The surface covered by the binder was a largely helical stretch of an OmpH family outer membrane protein from an Acidobacteriota bacterium, where phenylalanines and aliphatic side chains lay among polar and charged residues, with a proline and a glycine contributed by a loop. The binder was a 79-residue miniprotein with two helices joined by a loop. Every structure and every effect on binding described here was computed by a predictive model, and none was measured.

Target sequence: MKKTILLVLMGFSFLGLAQEPIKIGIVNGDVVIQQSIKGKRFFEKFKAFNEKKTEEIKAKIETFKKMESDFQAKAQSLSEEKRQATAREMQNLQTEIKRLQEDAKRESDAMLNEALAGFQKDLAPIIQDLAQKEKYDMVVNDGPGSNFLYYSARVNITGKVIELYDATVKD

Starting binder sequence: SSEDDAAEEKALEEELKQLKEDLAYYKRELDKAFSLGDDGDEDNTEGSGEAIFNTRITIRALKAEIRATEAALRRVRAR

Computed backbone of the complex, before any changes:
């Protein structure tokens, strides 16, 4: 019996020309800050700071309003010297209130800006390490000024970044 | 076309104007948060820290959008 030799055609391999798809990650930095342990700790500190400042300012404003009310009720029974002294005290308190308001705003802004810069510094190496380990070609922030019309949940790595950031928190 | 560029420029100028008006509004809201709660408004103190935080985040976002819009406007004008 003659054996038939079957020549198998060597298939042209397109597998050697295939490239891996581009892998993109999307991170919402604001959500990372809002939902991370360090972000929540900052929010509570920032909230407490501003509430303390506004309570202090409010107490001085109430003192001013009481002085103004008392002055209006009694001005005609006061000597000219006493009226002028009271007006100066009220003006000085009003100037102090304005300075406290300006200082509180400046301190609050500086506190927030410093914290946001600190979060960026903390998150940069975490995202870079994640991207290297998971083979992301690009990681893009979804934040103010971005123009994303759509992306799927599969490319959204915000939750993973939060998990990694929280893992850096020491007991 | 030059007509498309002129229309895009006008749209960006309108957006920039709106963003600047919004920024001015939230800056005034921030000033109110540090100024005076009126004597009858005790509820204002419970949320003042959270309101200040949210307002500052909004202001920061608006400033970023303004910068992006200004950059886009410069590109359209330069062609």
């Amino acid at each position: 019996m003659k054996k038939t030799i079957l020549l198998v055609l060597m298939g042209f391999s397109f597998l050697g020309l295939a490239q891996e798809p581009i892998k993109i990650g999307i991170v919402n930095g604001d959500v990372v800050i809002q939902q991370s342990i360090k972000g929540k700790r900052f929010f509570e500190k920032f909230k407490a700071f501003n509430e303390k400042k506004t309570e202090e300012i409010k107490a001085k404003i109430e003192t001013f309003k009481k002085m103004e009310s008392d002055f209006q009720a009694k001005a005609q029974s006061l000597s000219e010297e006493k009226r002028q002294a009271t007006a100066r005290e009220m003006q000085n308190l009003q100037t102090e209130i304005k300075r406290l308001q300006e200082d509180a705003k400046r301190e609050s802004d500086a506190m927030l800006n410093e914290a946001l810069a600190g979060f960026q510094k903390d998150l940069a190496p975490i995202i870079q390490d994640l991207a290297q380990k998971e083979k992301y070609d690009m990681v893009v922030n979804d934040g103010p000024g971005s123009n994303f019309l759509y992306y799927s949940a599969r490319v959204n790595i915000t939750g993973k970044v939060i998990e990694l950031y929280d893992a850096t928190v020491k007991d | 076309s030059s007509e498309d560029d002129a229309a895009e420029e006008k749209a960006l100028e309108e957006e920039l104007k709106q963003l600047k008006e919004d920024l001015a509004y939230y800056k005034r809201e921030l000033d109110k948060a540090f100024s005076l709660g009126d004597d009858g408004d005790e509820d204002n103190t419970e949320g003042s820290g959270e309101a200040i935080f949210n307002t500052r985040i909004t202001i920061r976002a608006l400033k970023a959008e303004i910068r992006a819009t200004e950059a886009a406007l410069r590109r359209v004008r330069a062609r």

Each variant was made from, and compared with, the best design so far, termed the incumbent. Replacements were always in the binder, and target residues are identified as such.

The first variant carried alanine in place of Phe53, in the second helix. The starting design had no reliable placement on the target, so the partners of Phe53 were unknown. Computed binding went down. The variant could not be placed either, leaving the loss of a large nonpolar surface as only a possible cause.

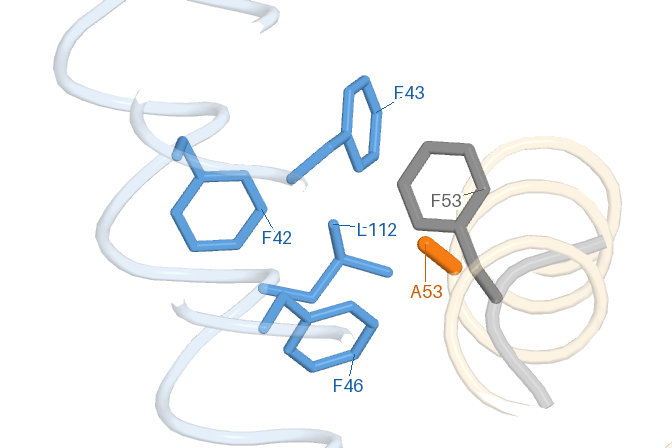
Alanine (orange) in place of Phe53 (gray), with target Phe42, Phe43, Phe46 and Leu112 (blue). Throughout, dashed lines are the polar contacts of just the one model drawn; only those that persist from model to model count as bonds in the text.

Methionine was next put in place of the neighboring Ile52, whose contacts were likewise undefined. This variant ranked worse than the start. It exchanged a branched side chain for a longer, more flexible one, but offered no dependable interface to explain the result.

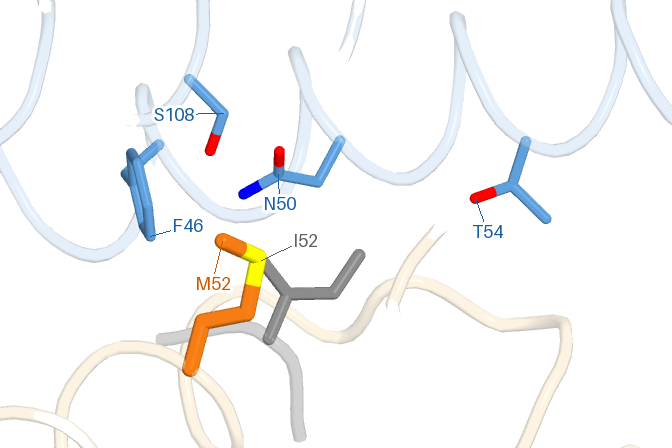
Methionine in place of Ile52, with target Phe46, Asn50, Thr54 and Ser108.

Arginine in place of Gly49 added bulk and positive charge at another second-helix position without known partners. Predicted affinity decreased. The binding mode remained uncertain, and so did the reason.

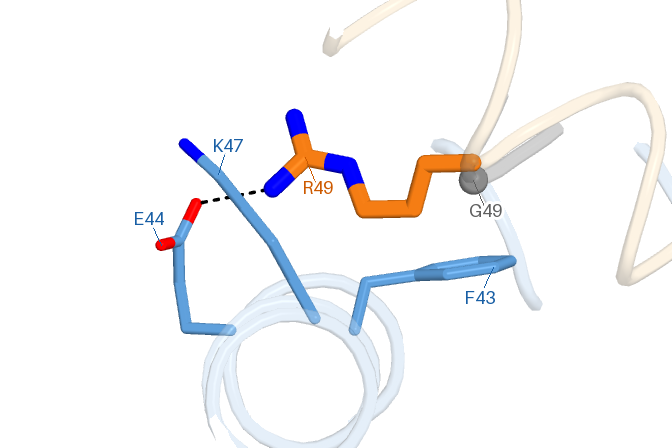
Arginine in place of Gly49, with target Phe43, Glu44 and Lys47, the old binder superimposed on the new pose.

Glutamate in place of Asp31, in the first helix, was combined with asparagine in place of Glu65, in the second. Neither original residue had assignable contacts. The pair ranked worse, and the start remained the incumbent. No trustworthy complex emerged to show which replacement mattered.

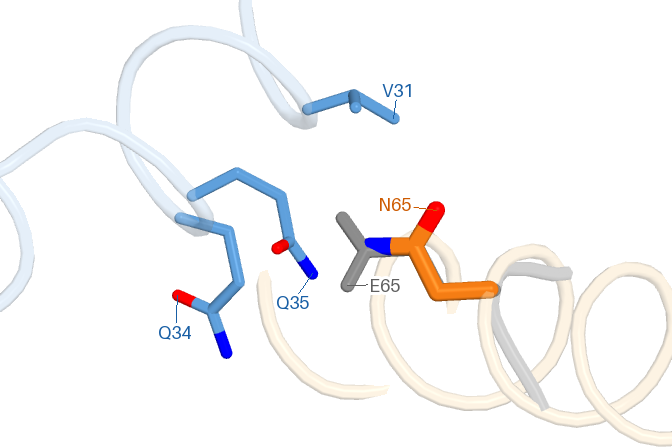
Asparagine in place of Glu65, with target Val31, Gln34 and Gln35, the old binder superimposed on the new pose.

Another variant had methionine in place of Ile57, a second-helix residue whose partners were also unknown. Computed binding went up sharply, and this design became the incumbent. The binder now adopted a well-defined position, with Met57 resting against target Leu112. The longer, unbranched side chain probably reached a nonpolar surface that isoleucine fitted poorly.

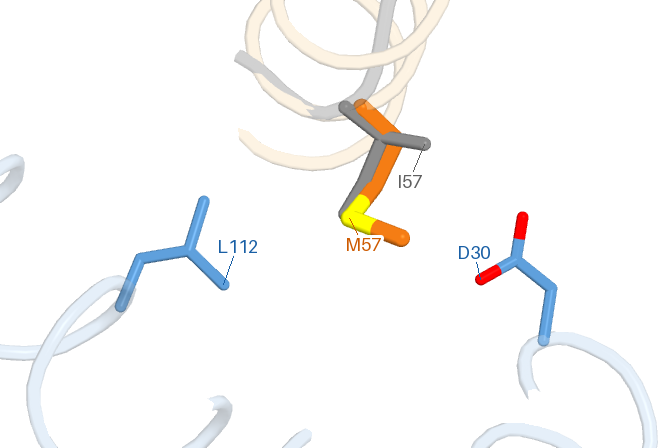
Methionine in place of Ile57, with target Asp30 and Leu112.

With Met57 retained, phenylalanine was introduced in place of Ala33 and leucine in place of Ile52. Ala33, in the first helix, had grazed target Thr54, while Ile52 lay against target Phe46 and Asn50. Predicted affinity decreased greatly, and the binder lost its defined position. Crowding by the new ring or an altered fit at position 52 could have been responsible.

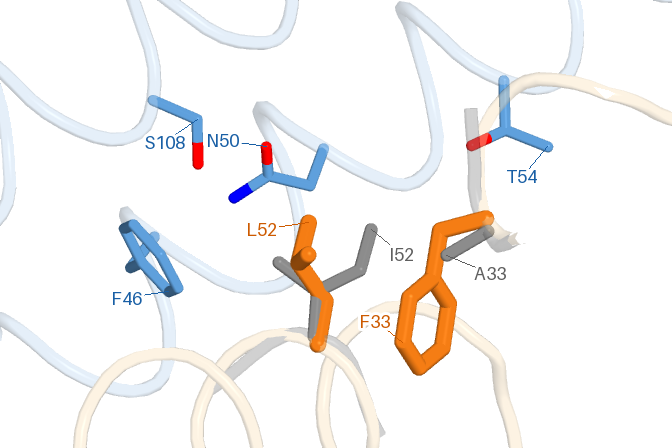
Leucine in place of Ile52 and phenylalanine in place of Ala33, with target Phe46, Asn50, Thr54 and Ser108.

Leucine in place of Glu50, which had leaned on target Phe43, was paired with tyrosine in place of Met57, the partner of target Leu112. The variant ranked far worse and could not be placed reliably. A rigid aromatic ring may have been unsuited to the space methionine occupied, although the replacement at position 50 could also have contributed.

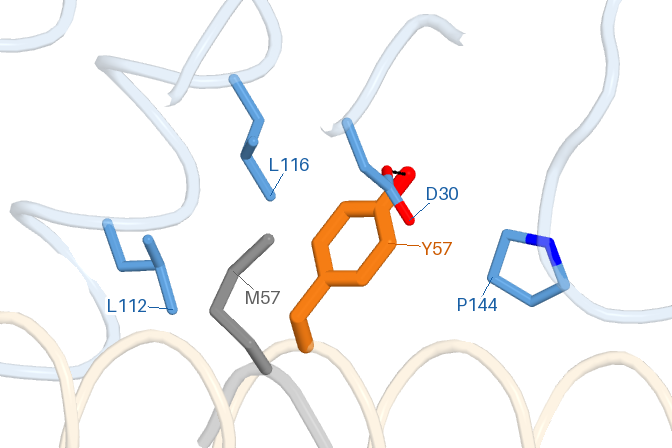
Tyrosine in place of Met57, with target Asp30, Leu112, Leu116 and Pro144.

Three replacements were then made together: alanine in place of Leu30, threonine in place of Ser35 and leucine in place of Glu65. Leu30 and Glu65 had only brushed target Lys105 and Gly145, respectively, and Ser35, in the loop, had made a backbone hydrogen bond to target Gln101. Computed binding went down steeply. Ala30 still brushed target Lys105, Leu65 settled against target Pro144 and Gly145, and Phe34 gained contacts with target Asn50, Lys53 and Ile57. However, Thr35 scarcely reached target Gln101, and hydrogen bonds disappeared from Ser48 to target Thr54 and from Arg56 to target Lys105 and Ser108. The binder appeared to have shifted, gaining packing that did not compensate for the lost polar contacts.

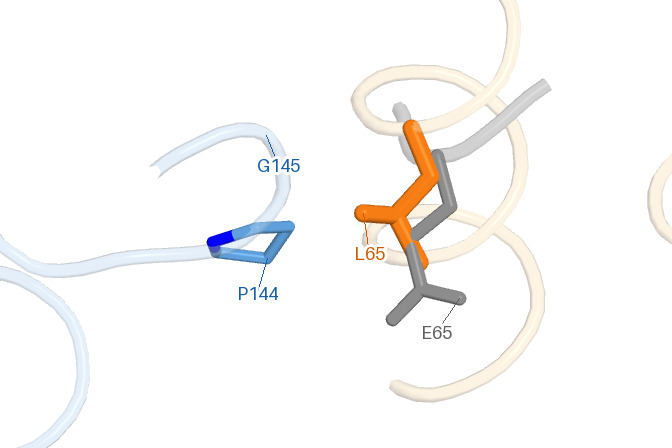
Leucine in place of Glu65, with target Pro144 and Gly145.

Glutamate was tested alone in place of Met57, the residue lying against target Leu112. A large decrease in predicted affinity followed, and the binding mode became uncertain. Glutamate is close to methionine in length, but its carboxylate is costly to remove from water and was presumably a poor partner for leucine.

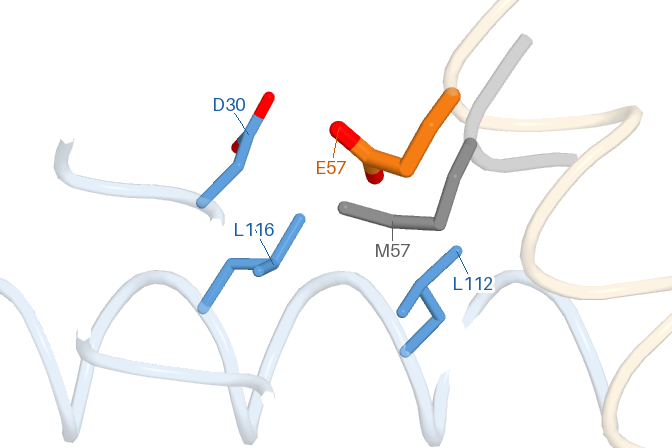
Glutamate in place of Met57, with target Asp30, Leu112 and Leu116.

The next variant combined methionine in place of Phe34, arginine in place of Ser48 and asparagine in place of Ala68. Phe34, at the end of the first helix, had contacted target Thr54, Ala104, Lys105 and Ser108, with a backbone hydrogen bond to target Gln101. In the second helix, Ser48 had hydrogen-bonded to target Thr54, and Ala68 had skimmed target Gly145. The combination ranked far worse, with no dependable placement. Removing the ring or forcing arginine into a serine's space could each have disrupted the interface.

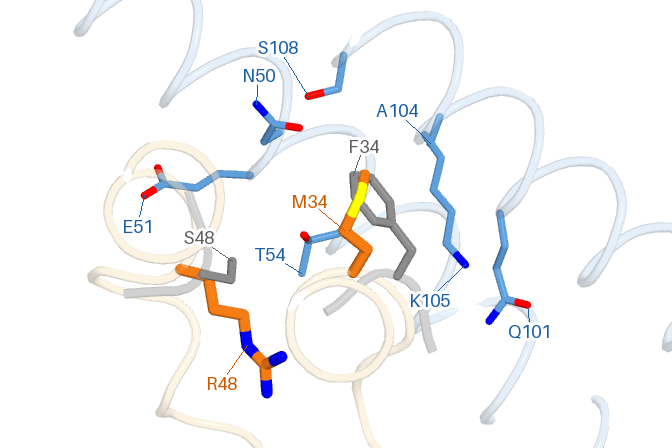
Methionine in place of Phe34 and arginine in place of Ser48, with target Asn50, Glu51, Thr54, Gln101, Ala104, Lys105 and Ser108.

Asparagine in place of Met57 again altered the side chain facing target Leu112. Computed binding went far down, and no reliable complex was obtained. Because asparagine is neutral, charge alone could not explain the results at this position, which seemed to require length, flexibility and nonpolar character together.

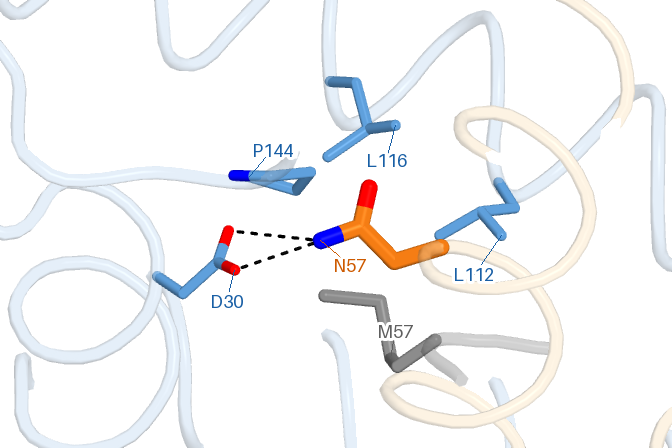
Asparagine in place of Met57, with target Asp30, Leu112, Leu116 and Pro144.

Valine in place of Leu36 was accompanied by methionine in place of Arg56. Leu36, in the loop, had rested on target Gln101. Arg56 had lain against target Ser108, Asp109 and Leu112, forming a salt bridge with that aspartate and hydrogen bonds to that serine and the backbone of target Lys105. Predicted affinity increased, and both replacements entered the incumbent. Met56 kept the arginine's packing partners and added target Phe46, while Val36 met target Lys58. Leu30 now pressed on target Lys105 and Phe34 on target Gln101, to which Ser35 hydrogen-bonded through its side chain instead of its backbone. Nonpolar burial at position 56 may have outweighed the lost polar bonds, but neither replacement was tested alone.

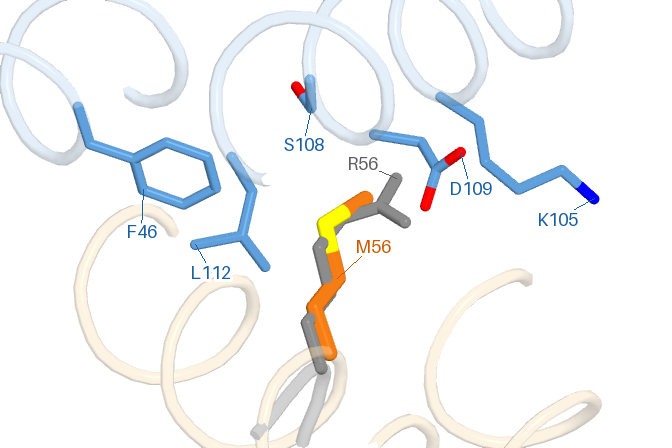
Methionine in place of Arg56, with target Phe46, Lys105, Ser108, Asp109 and Leu112.

Within the loop, leucine was returned in place of Val36, which had contacted target Lys58, and isoleucine was put in place of Asp43, which had no consistent partner. The ranking was essentially unchanged, so the incumbent stood. Ile43 engaged target Lys58 and Ile61, and Glu65 met target Pro144, but Leu36 found no stable contact. Phe34 packing and the Ser35 hydrogen bond at target Gln101 were lost, as was a bond from the Gly37 backbone to target Lys65. Gains and losses plausibly canceled.

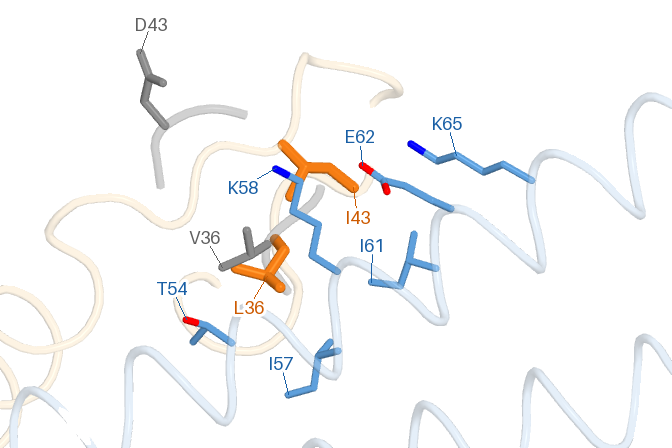
Leucine in place of Val36 and isoleucine in place of Asp43, with target Thr54, Ile57, Lys58, Ile61, Glu62 and Lys65.

A further variant carried tryptophan in place of Leu30, threonine in place of Phe34 and glutamine in place of Glu42. Leu30 had contacted target Lys105, Phe34 had covered target Gln101, Ala104 and Lys105, and Glu42, in the loop, had just reached target Lys58. Predicted affinity decreased sharply, and the binder's position became uncertain. Both variants lacking Phe34 thus fared poorly, suggesting that the ring mattered, although each carried other replacements.

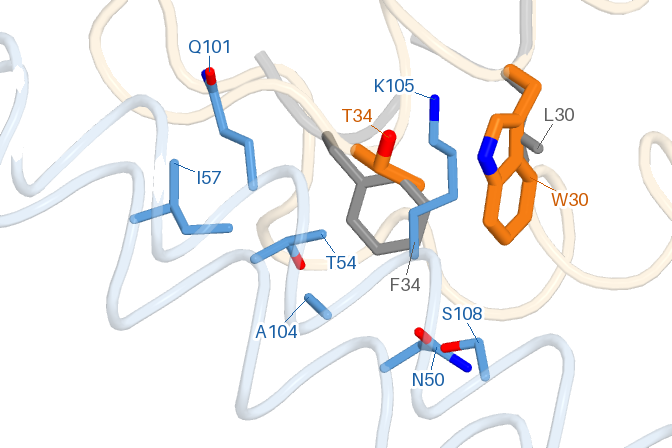
Threonine in place of Phe34 and tryptophan in place of Leu30, with target Asn50, Thr54, Ile57, Gln101, Ala104, Lys105 and Ser108, the variant superimposed on the earlier pose.

Glycine in place of Ser35 was combined with leucine in place of Val36 and isoleucine in place of Asp43. In the incumbent, Ser35 hydrogen-bonded to target Gln101, Val36 touched target Lys58, and Asp43 lacked a regular partner. Computed binding went up, and all three replacements were carried forward. Gly35 bonded to target Gln101 through its backbone, Leu36 lay across target Lys98, Gln101 and Glu102, and Ile43 met target Ile57 and Ile61. Phe34 packing against target Gln101 was lost, along with backbone bonds from Gly37 and Asp38 to target Lys65. Since the other two replacements had together been neutral, glycine made the difference in this setting, probably by letting the loop bend so that both aliphatic side chains reached the target.

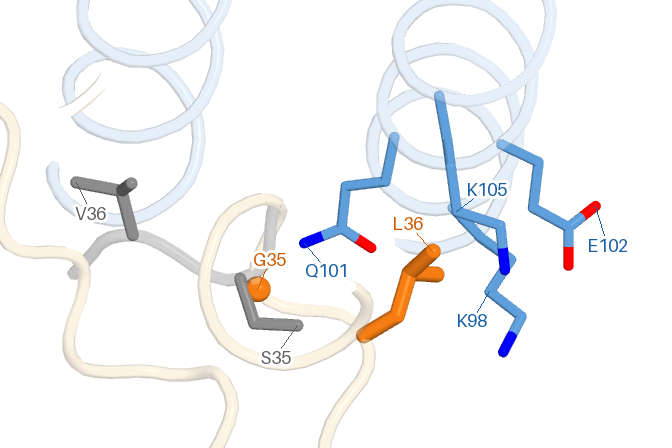
Leucine in place of Val36 and glycine in place of Ser35, with target Lys98, Gln101, Glu102 and Lys105, the old binder superimposed on the new pose.

The second helix then received lysine in place of Glu50, glutamine in place of Ile52 and tyrosine in place of Phe53. Glu50 had contacted target Phe43, Ile52 target Phe46 and Asn50, and Phe53 target Phe43 and Phe46. This variant ranked worse. The new residues kept those partners, Tyr53 added target Phe42, and Phe34 reached target Ser108. However, the Phe34 backbone bond to target Gln101 was lost, as was packing of Thr45 against target Glu55 and Ser48 against target Thr54. More polar groups at positions 52 and 53 may have suited the phenylalanine patch less well, though the individual effects were unresolved.

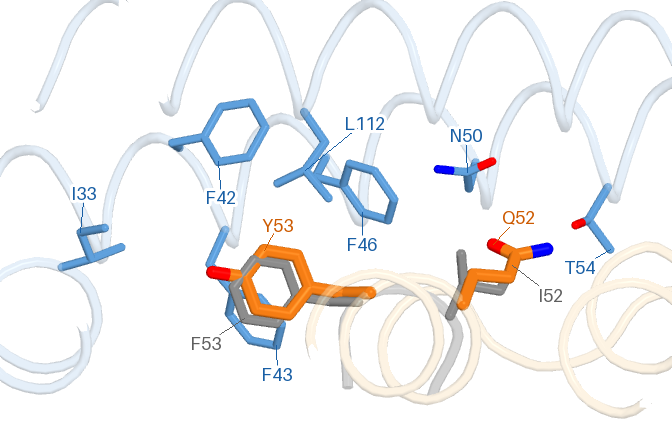
Tyrosine in place of Phe53 and glutamine in place of Ile52, with target Ile33, Phe42, Phe43, Phe46, Asn50, Thr54 and Leu112.

The best design overall differed from the start by Gly35, Ile43, Met56 and Met57. It ranked far better than the start and had a confidently predicted interface.

Final binder sequence: SSEDDAAEEKALEEELKQLKEDLAYYKRELDKAFGLGDDGDEINTEGSGEAIFNTMMTIRALKAEIRATEAALRRVRAR

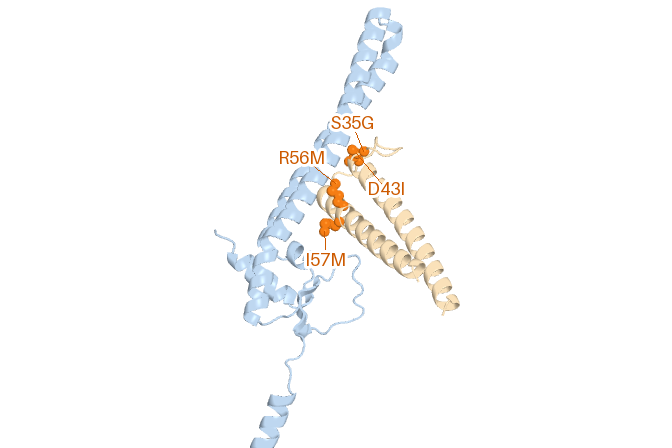
The final complex, with the target pale blue, the binder pale orange and side chains differing from the start as orange spheres.

Taken together, the predictions favored a nonpolar face on the binder's second helix. The clearest preference was for methionine at position 57, against target Leu112. Beside it, Met56 spanned target Phe46 and Leu112, while branched Ile52 and aromatic Phe53 covered the target's phenylalanines. Elsewhere, the favored design kept an aromatic residue at position 34, against target Ala104 and Lys105, followed by glycine at 35 and aliphatic residues at 36 and 43, the latter against target Ile57 and Ile61. Polar contacts completed the modeled interface, although none was tested alone: salt bridges from Asp31 to target Lys105 and from Asp41 and Glu42 to target Lys65, and hydrogen bonds from Ser48 to target Thr54, from Arg60 to target Asn113, and from the backbone at 34 and 35 to target Gln101.

The predictions disfavored isoleucine or polar side chains at position 57 and, in the starting design, alanine at 53, methionine at 52 and arginine at 49. Less directly, the combined replacements argued against removing the ring at 34, adding bulk at 33 or 48, or presenting more polar groups to the target's phenylalanines.